Side-chain replacements in a nanobody against a tetratricopeptide repeat protein

A lone tryptophan stands on one of the helices that form this site, in company with acidic, polar and aliphatic side chains. The target is a tetratricopeptide repeat protein from Bacteroidota, possibly just one domain of it, and the binder is a nanobody of 125 residues. Every structure and every effect on binding described here comes from computation, and none has been measured.

Target sequence: MKSSIQILALTALQLMFIHSFAQDWQYYDSLSVQNQLNNEWDAAIENAEKALQLVEEKFGVNDTTYANACYVLGLIYRKIGDYKLAKEYYSKTKVIRENLLGKENHSYAEICNGLALLN

Starting nanobody: EVQLVESGGGLVQPGGSLRLSCAASGVTSDIVLMGWFRQAPGKGREFVATHPGPSYGGRTNYADSVKGRFTISRDNAGNSVYLQMNSLRAEDTAVYYCLFVLRGSGGRIGYDYYWGQGTQVTVSS

Folding the sequences together gives this model.
Amino acid sequence: MKSSIQILALTALQLMFIHSFAQDWQYYDSLSVQNQLNNEWDAAIENAEKALQLVEEKFGVNDTTYANACYVLGLIYRKIGDYKLAKEYYSKTKVIRENLLGKENHSYAEICNGLALLN
Amino acid sequence: EVQLVESGGGLVQPGGSLRLSCAASGVTSDIVLMGWFRQAPGKGREFVATHPGPSYGGRTNYADSVKGRFTISRDNAGNSVYLQMNSLRAEDTAVYYCLFVLRGSGGRIGYDYYWGQGTQVTVSS
């Protein structure tokens, strides 16, 4: 009884502490850039994925911030040689930009060039 | 256009101190990260320290070789980044480059990386 209450209280306090220090997507975005600059690729992926998750929760998938987060993952996977995943994220980025820009293709050149470099 | 102006390098004896400064102008998008890298003669460019941009949470990060001796900081606006270098050693001799990483702007995605021209730090008796 006393141990169960103490465990619950500690878990709740730990969740409150974690929640109090939880950061917005920018925190993980910056950490991912730091990781890339330090050649810490596993951490870069983990932090970029967390940033993508938080961007999706905040802005949804039909959004330029979400498209940018996808592109960051594509860049990371390209740098480590996972060209299948890089292409997957670049293609997702392309679709989102296409939907948001309608008939304008100015930004298409950037992502189309990135996809071409993978082929 | 983004321009970086580095200063504070020079010649110093072992055990001495230097403070490097890097001021950015023309910044029109969020600064994601700021940092310092160095390149000794005949070597590749080496990470020294990074600091998150002003609108970003997070921690400073340091290369193991400089921990406890170097401190990275920024001004309140985040347009300048500094490197306080204490207890300098001969192996710290290098050209030091500041780095600003900005969010892409003008319909561009990803990041734009801006490097300073470099400032020489020489630690010699």
């Amino acid at each position: 009884m006393k141990s169960s209450i103490q465990i619950l209280a500690l878990t709740a306090l730990q969740l409150m502490f974690i929640h109090s220090f939880a950061q917005d997507w920018q925190y993980y975005d910056s950490l991912s850039v730091q990781n890339q600059l330090n050649n810490e690729w596993d951490a870069a992926i983990e932090n970029a994925e967390k940033a993508l998750q938080l961007v999706e929760e905040k802005f949804g998938v039909n959004d330029t911030t979400y498209a940018n987060a996808c592109y960051v993952l594509g860049l990371i996977y390209r740098k480590i040689g996972d060209y299948k995943l890089a292409k997957e994220y670049y293609s997702k980025t392309k679709v989102i930009r296409e939907n948001l820009l309608g008939k304008e293709n100015h930004s298409y050149a950037e992502i189309c060039n990135g996809l071409a470099l993978l082929n | 256009e983004v321009q970086l102006v580095e200063s504070g390098g020079g010649l110093v004896q072992p055990g001495g101190s230097l403070r490097l400064s890097c001021a950015a102008s023309g910044v029109t998008s969020d600064i994601v990260l700021m940092g310092w890298f160095r390149q000794a003669p005949g070597k590749g460019r080496e990470f020294v320290a990074t600091h998150p941009g002003p609108s970003y949470g997070g921690r400073t990060n340091y290369a193991d070789s400089v921990k406890g001796r170097f401190t990275i900081s920024r001004d309140n606006a985040g347009n300048s980044v500094y490197l306080q270098m204490n207890s300098l050693r001969a192996e710290d001799t290098a050209v030091y480059y500041c780095l600003f990483v900005l969010r892409g702007s003008g319909g561009r995605i990803g990041y734009d990386y801006y490097w300073g021209q470099g400032t020489q730090v020489t630690v010699s008796s």

Residues are numbered sequentially along each chain, with no antibody numbering scheme. In the starting model, CDR1, CDR2 and part of the nanobody's framework lie along the target helix that runs from Trp25 to Asn38. CDR3 touches this helix too, and reaches across to the target's Asn68, Tyr71, Val72, Arg97 and Glu110. Each design makes one replacement in the best design so far and is compared with it.

1. Under Gly57Lys, in CDR2, predicted affinity for the target drops sharply. The glycine only grazes the target's Gln23 and Tyr27, and the lysine variant cannot be placed on the target with any confidence. Such light contact does not explain so large a loss. Glycine can adopt backbone angles that other residues resist, so the loop may need that freedom, or there may be no room for a long, charged side chain. The starting design stays in place.

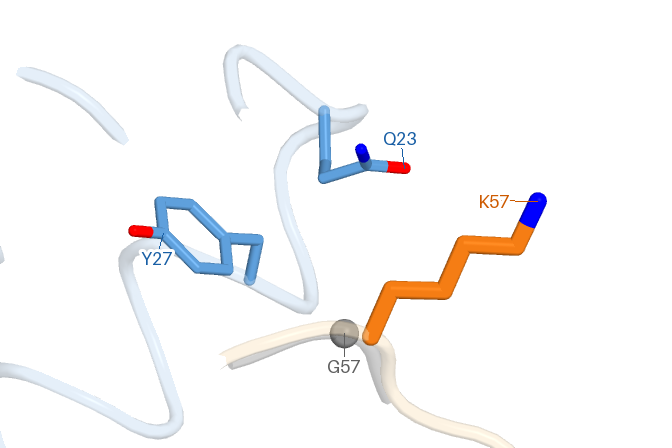
Gly57Lys beside the target's Gln23 and Tyr27, with the old residue in gray, the new side chain in orange and target residues in blue. Here and below, any dashes link polar atoms that lie close in one sampled model; some don't hold up in repeat predictions, and the text doesn't count them.

2. The Tyr111Asn variant is expected to lose a great deal of affinity. This CDR3 tyrosine hydrogen-bonds to the target's Asp29 and packs against Asp29, Val33 and Val72, so it spans two helices. With asparagine, no reliable binding pose emerges. An amide can still donate a hydrogen bond, but it probably lacks both the reach to find the aspartate and the broad face to cover the valines. The tyrosine is kept.

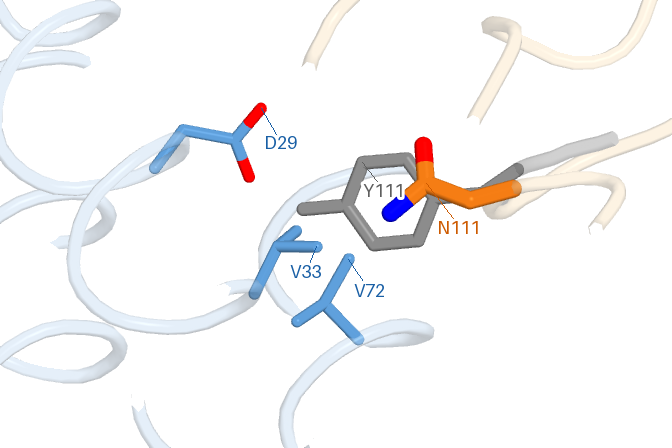
Tyr111Asn with the target's Asp29, Val33 and Val72.

3. My guess from the prediction is that Arg103Lys greatly weakens binding. The arginine, also in CDR3, lies against the target's Trp25 and forms a salt bridge with Asp29. Lysine preserves the charge, yet the model no longer settles on a trustworthy pose. I infer that charge alone is insufficient: a flat guanidinium group can rest on an indole ring while donating hydrogen bonds to a carboxylate, which lysine's compact amine does less well. Arginine stays.

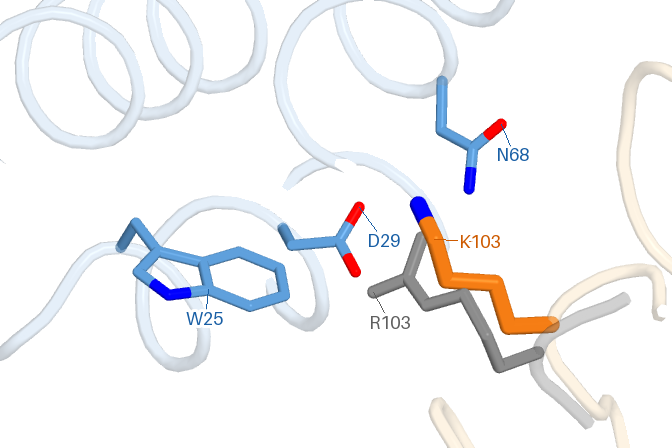
Arg103Lys, with the variant laid onto the earlier design's pose, near the target's Trp25, Asp29 and Asn68.

4. Under Leu33Val, in CDR1, computed affinity rises markedly. The leucine packs against the target's Val33 and Gln34. The valine holds on to both and adds the target's Ser30, while the neighboring nanobody Val32 now also reaches the target's Val33. A shorter side chain making broader contact suggests that CDR1 can sit more snugly against the helix. This becomes the best design so far, and the valine is carried forward.

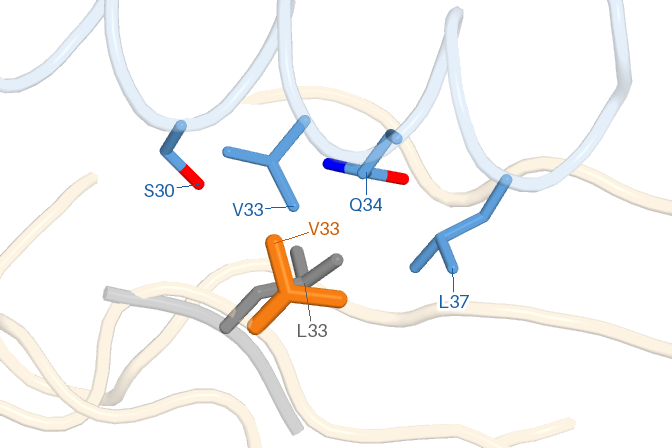
Leu33Val against the target's Ser30, Val33, Gln34 and Leu37.

5. The Gly53Asp variant is predicted to keep about the same affinity as the best design so far. Glycine and aspartate alike only brush the target's Ser30 from this CDR2 position. Nearby, the nanobody's Pro52 picks up contact with the target's Gln34, and its Tyr56 packs against the target's Asp24 and hydrogen-bonds to Gln26. These additions bring no net benefit, perhaps because a carboxylate with no partner offsets them. The replacement is not adopted.

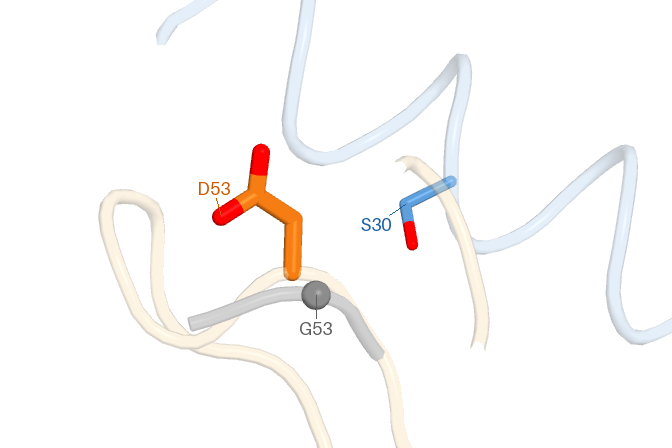
Gly53Asp next to the target's Ser30.

6. Going by the model, I would guess that Ser55Asn leaves binding essentially unchanged. Neither the serine nor the asparagine makes persistent contact with the target. Exchanging one small polar side chain for another at a CDR2 position outside the interface would be expected to matter little, and the serine remains.

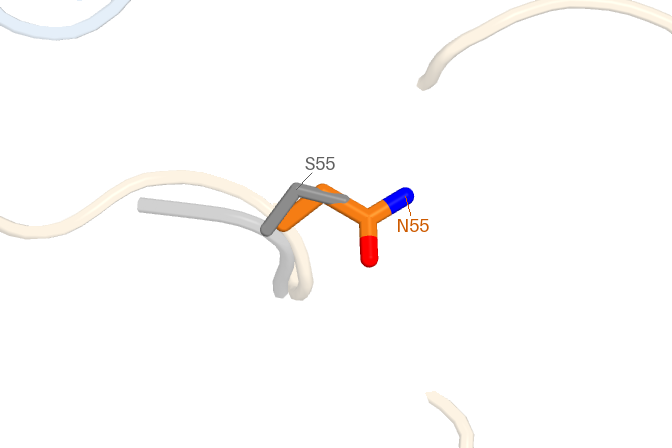
Ser55Asn, with no target residue close enough to be drawn.

7. Under Gly106Arg, in CDR3, predicted affinity holds steady. The glycine skims the target's His106, whereas the arginine finds no lasting partner. Elsewhere, the nanobody's Val32 loses its packing against the target's Val33, at no evident cost. The long side chain probably points into solvent, where its charge has little to offer, and it is not carried forward.

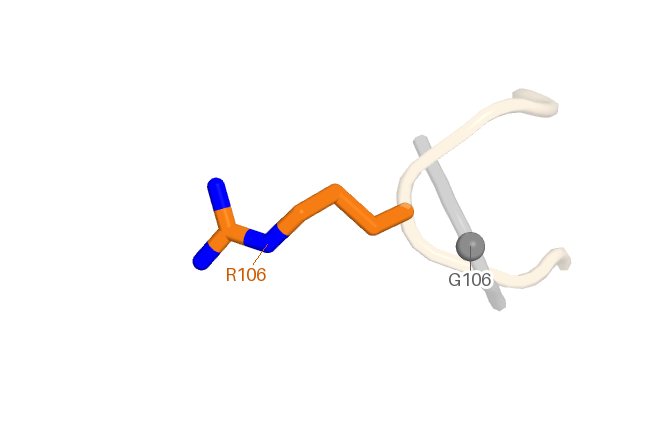
Gly106Arg, with no target residue near enough to be shown.

8. The Gly107Leu variant should, by the prediction, match the affinity of the best design so far. The backbone of this CDR3 glycine hydrogen-bonds to the target's Arg97. With leucine, the backbone bonds instead to the target's Ser107, including a main-chain to main-chain bond, and the residue packs against the target's Asn105. This looks like an even trade at an adaptable part of the loop. Glycine is retained.

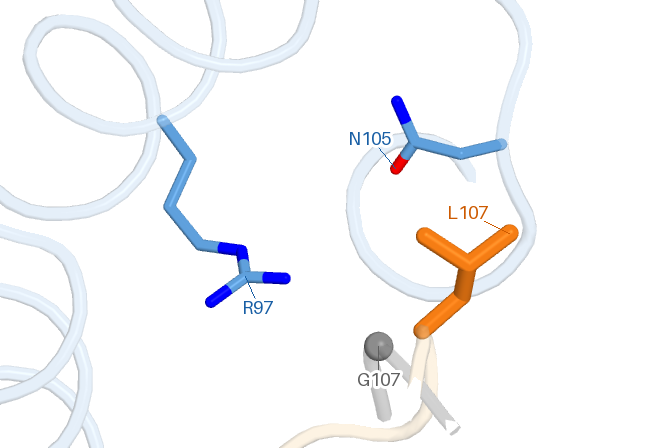
Gly107Leu near the target's Arg97 and Asn105.

9. My reading of the prediction is that Arg103Val weakens binding. The packing on the target's Trp25 and the salt bridge to Asp29 both disappear, and valine makes no stable contact in their place. The nanobody's Arg59 gains contact with the target's Leu31, and its Ile109 exchanges the target's Ile111 for Glu110, but this does not make up the difference. With lysine and valine both falling short, arginine's combination of length, flatness and charge seems to be what matters. The contacts do not say why valine costs less than lysine, and the two were tried in different backgrounds. Arginine stays.

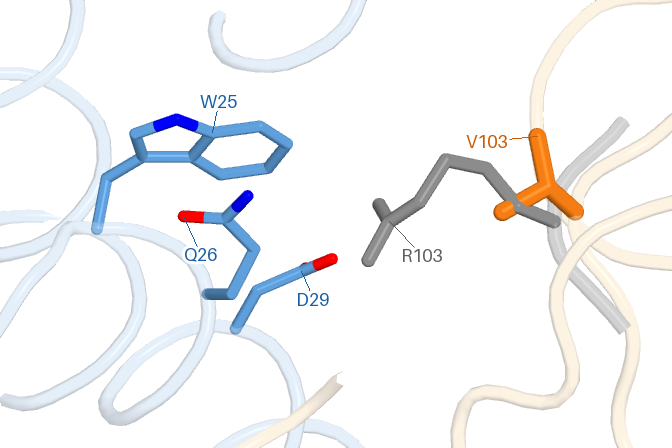
Arg103Val with the target's Trp25, Gln26 and Asp29.

10. Under Tyr113Met, in CDR3, computed affinity barely moves. Although this tyrosine packs against the target's Leu37 in the starting model, in the best design so far it has only glancing contact with Leu37 and Val33. Methionine just touches Leu37. The position appears to lie at the margin of the hydrophobic patch, where either side chain will serve, and the tyrosine is left in place.

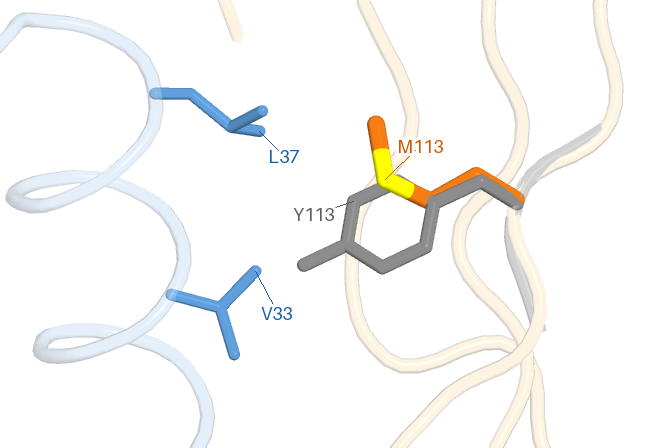
Tyr113Met beside the target's Val33 and Leu37.

11. The Tyr56His variant is expected to bind about as well as the best design so far. The CDR2 tyrosine packs against the target's Gln26 and Ser30. Histidine does the same and adds a hydrogen bond to the backbone of Gln26. Either ring seems able to cover this polar stretch, and the extra bond may simply replace one otherwise made with water. The replacement is set aside.

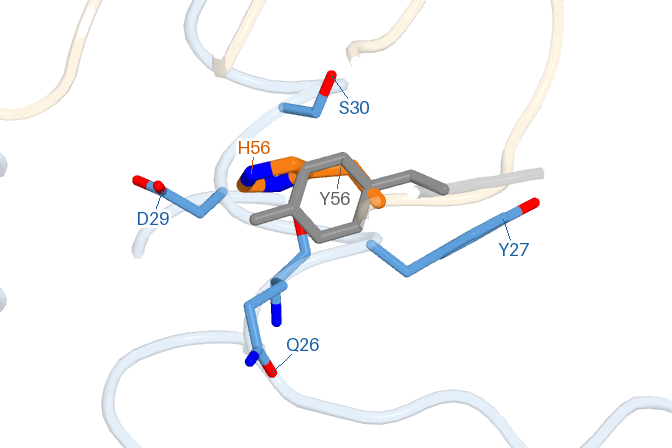
Tyr56His against the target's Gln26, Tyr27, Asp29 and Ser30.

12. From the model, my guess is that Arg108Tyr weakens binding. This CDR3 arginine forms a salt bridge with the target's Glu110 in the starting model, though in the best design so far it only brushes Glu110 and His106. The tyrosine goes to the target's Asn68, packing against it and making a hydrogen bond through its own backbone. Meanwhile the nanobody's Ile109 loses its packing on the target's Tyr71, Arg97 and Ile111. The loop seems to be pulled into a less favorable arrangement, and removing a positive charge near Glu110 may also hurt. Arginine is kept.

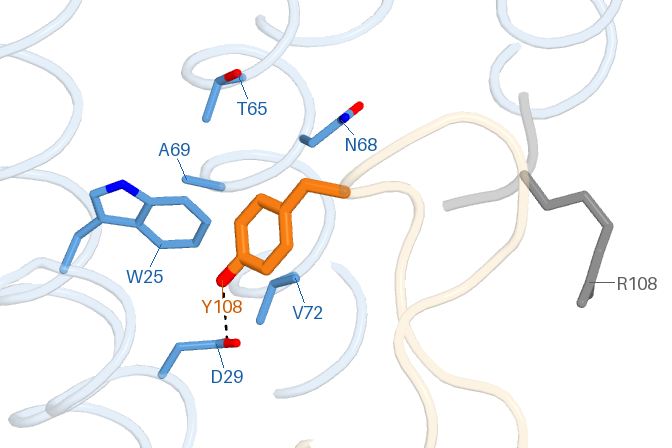
Arg108Tyr, with the old binder laid onto the new pose, near the target's Trp25, Asp29, Thr65, Asn68, Ala69 and Val72.

13. Under Gly107Ala, predicted affinity stays about level. The backbone hydrogen bond to the target's Arg97 is lost, and the alanine makes only faint contact with the target's His106 and Ser107. Since leucine also gives up that bond without penalty, it is probably dispensable. Neither side chain improves on glycine, which remains.

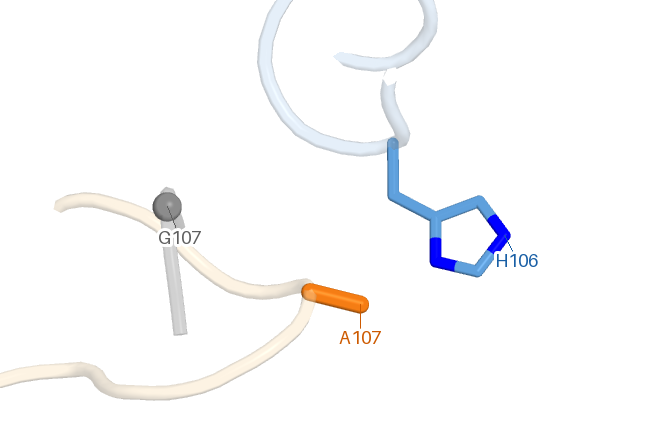
Gly107Ala, with the old binder laid onto the new pose, beside the target's His106.

14. The Ile109Gly variant is predicted to gain affinity. The CDR3 isoleucine packs against the target's Asn68, Tyr71, Arg97, Ser107 and Ile111, and its backbone hydrogen-bonds to Glu110. Glycine keeps only the backbone bond, so the contacts do not explain the gain. Possibly the branched side chain is an awkward fit among largely polar neighbors, or glycine lets the loop relax. The result also suggests that lost Ile109 packing is not, by itself, what harms Arg108Tyr. This is now the best design so far, with Gly109 joining the nanobody's Val33.

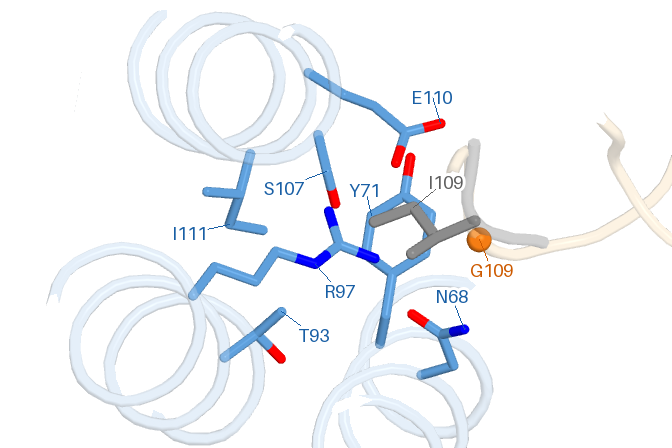
Ile109Gly among the target's Asn68, Tyr71, Thr93, Arg97, Ser107, Glu110 and Ile111.

15. My guess, on the computed evidence, is that Thr50Ala strengthens binding. The CDR2 threonine packs against the target's Gln34 and hydrogen-bonds to it. Alanine keeps the packing and gives up the bond. In exchange, the framework residue Asn61 packs against Gln34, bonds to it through the backbone, and hydrogen-bonds to the target's Asn38. The smaller side chain probably lets the framework approach the helix and form a better polar network. The alanine is carried forward in the new best design so far.

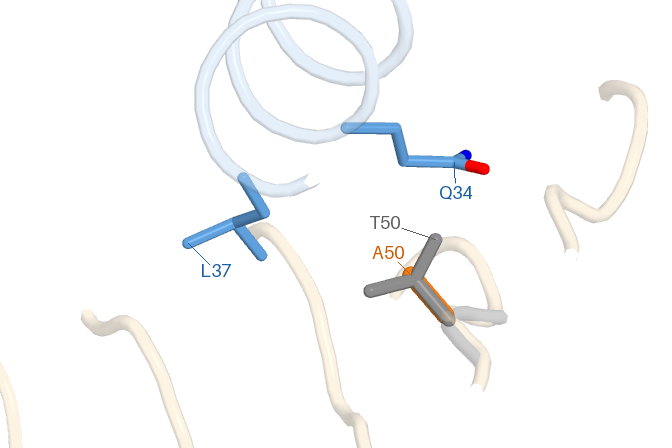
Thr50Ala next to the target's Gln34 and Leu37.

16. Under Gly106Tyr, modelled affinity is much the same. In this background the glycine has no sustained contact with the target, and the tyrosine acquires none. As with arginine at this position, a large side chain seems to be tolerated because it faces away from the interface. Glycine stays.

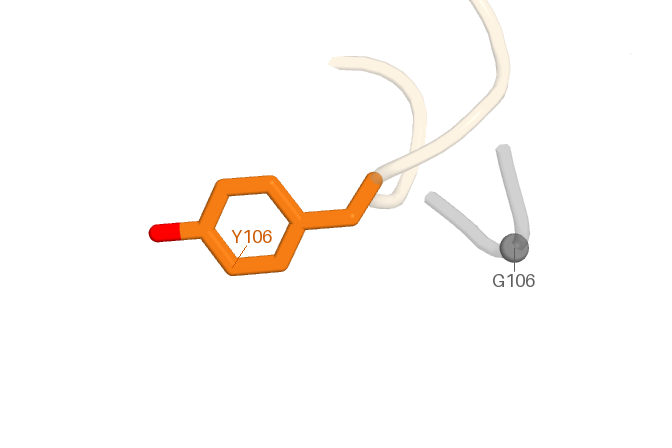
Gly106Tyr, with the old binder laid onto the new pose and no target residue close enough to be drawn.

The best design overall is design 15, which combines Leu33Val, Thr50Ala and Ile109Gly. It is predicted to bind far better than the starting nanobody, and its interface is modelled with confidence.

Final nanobody: EVQLVESGGGLVQPGGSLRLSCAASGVTSDIVVMGWFRQAPGKGREFVAAHPGPSYGGRTNYADSVKGRFTISRDNAGNSVYLQMNSLRAEDTAVYYCLFVLRGSGGRGGYDYYWGQGTQVTVSS

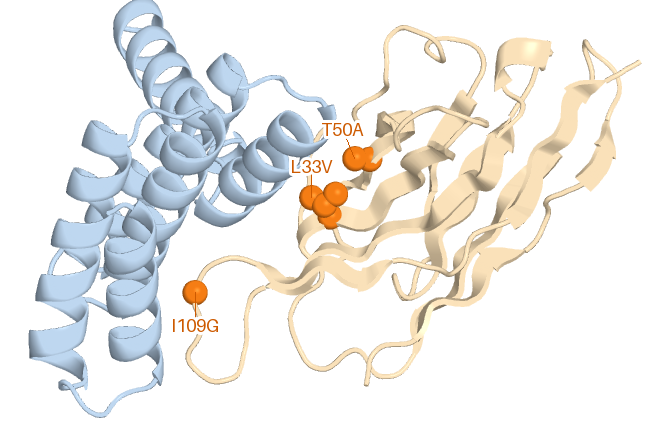
The whole final complex, with the target in pale blue, the nanobody in pale orange and the side chains that differ from the start as orange spheres.

The predictions favor a binder that grips the target's Asp29 with an arginine at position 103, lying against Trp25, and a tyrosine at 111, covering the target's Val33 and Val72. Along the same helix they favor compact side chains: valine at 33 against the target's Ser30, Val33 and Gln34, and alanine at 50 against Gln34. In the final model, the nanobody's Arg59, Asn61 and Tyr62 supply hydrogen bonds in the region of the target's Gln34, Asn38 and Glu40. The nanobody's Phe37, Phe47 and Leu99 cover the target's Leu37, and its Val32 and Val101 meet the target's Val33, although none of these supporting positions was varied.

Elsewhere in the nanobody, the predictions prefer glycine to isoleucine at 109 and accept either tyrosine or histidine at 56, while the replacements tried at 53, 55, 106, 107 and 113 make little difference. They argue against lysine at 57, lysine or valine at 103, tyrosine at 108 and asparagine at 111. On this surface, the computed gains come from trimming selected side chains while leaving the arginine and tyrosine at the target's Asp29 intact.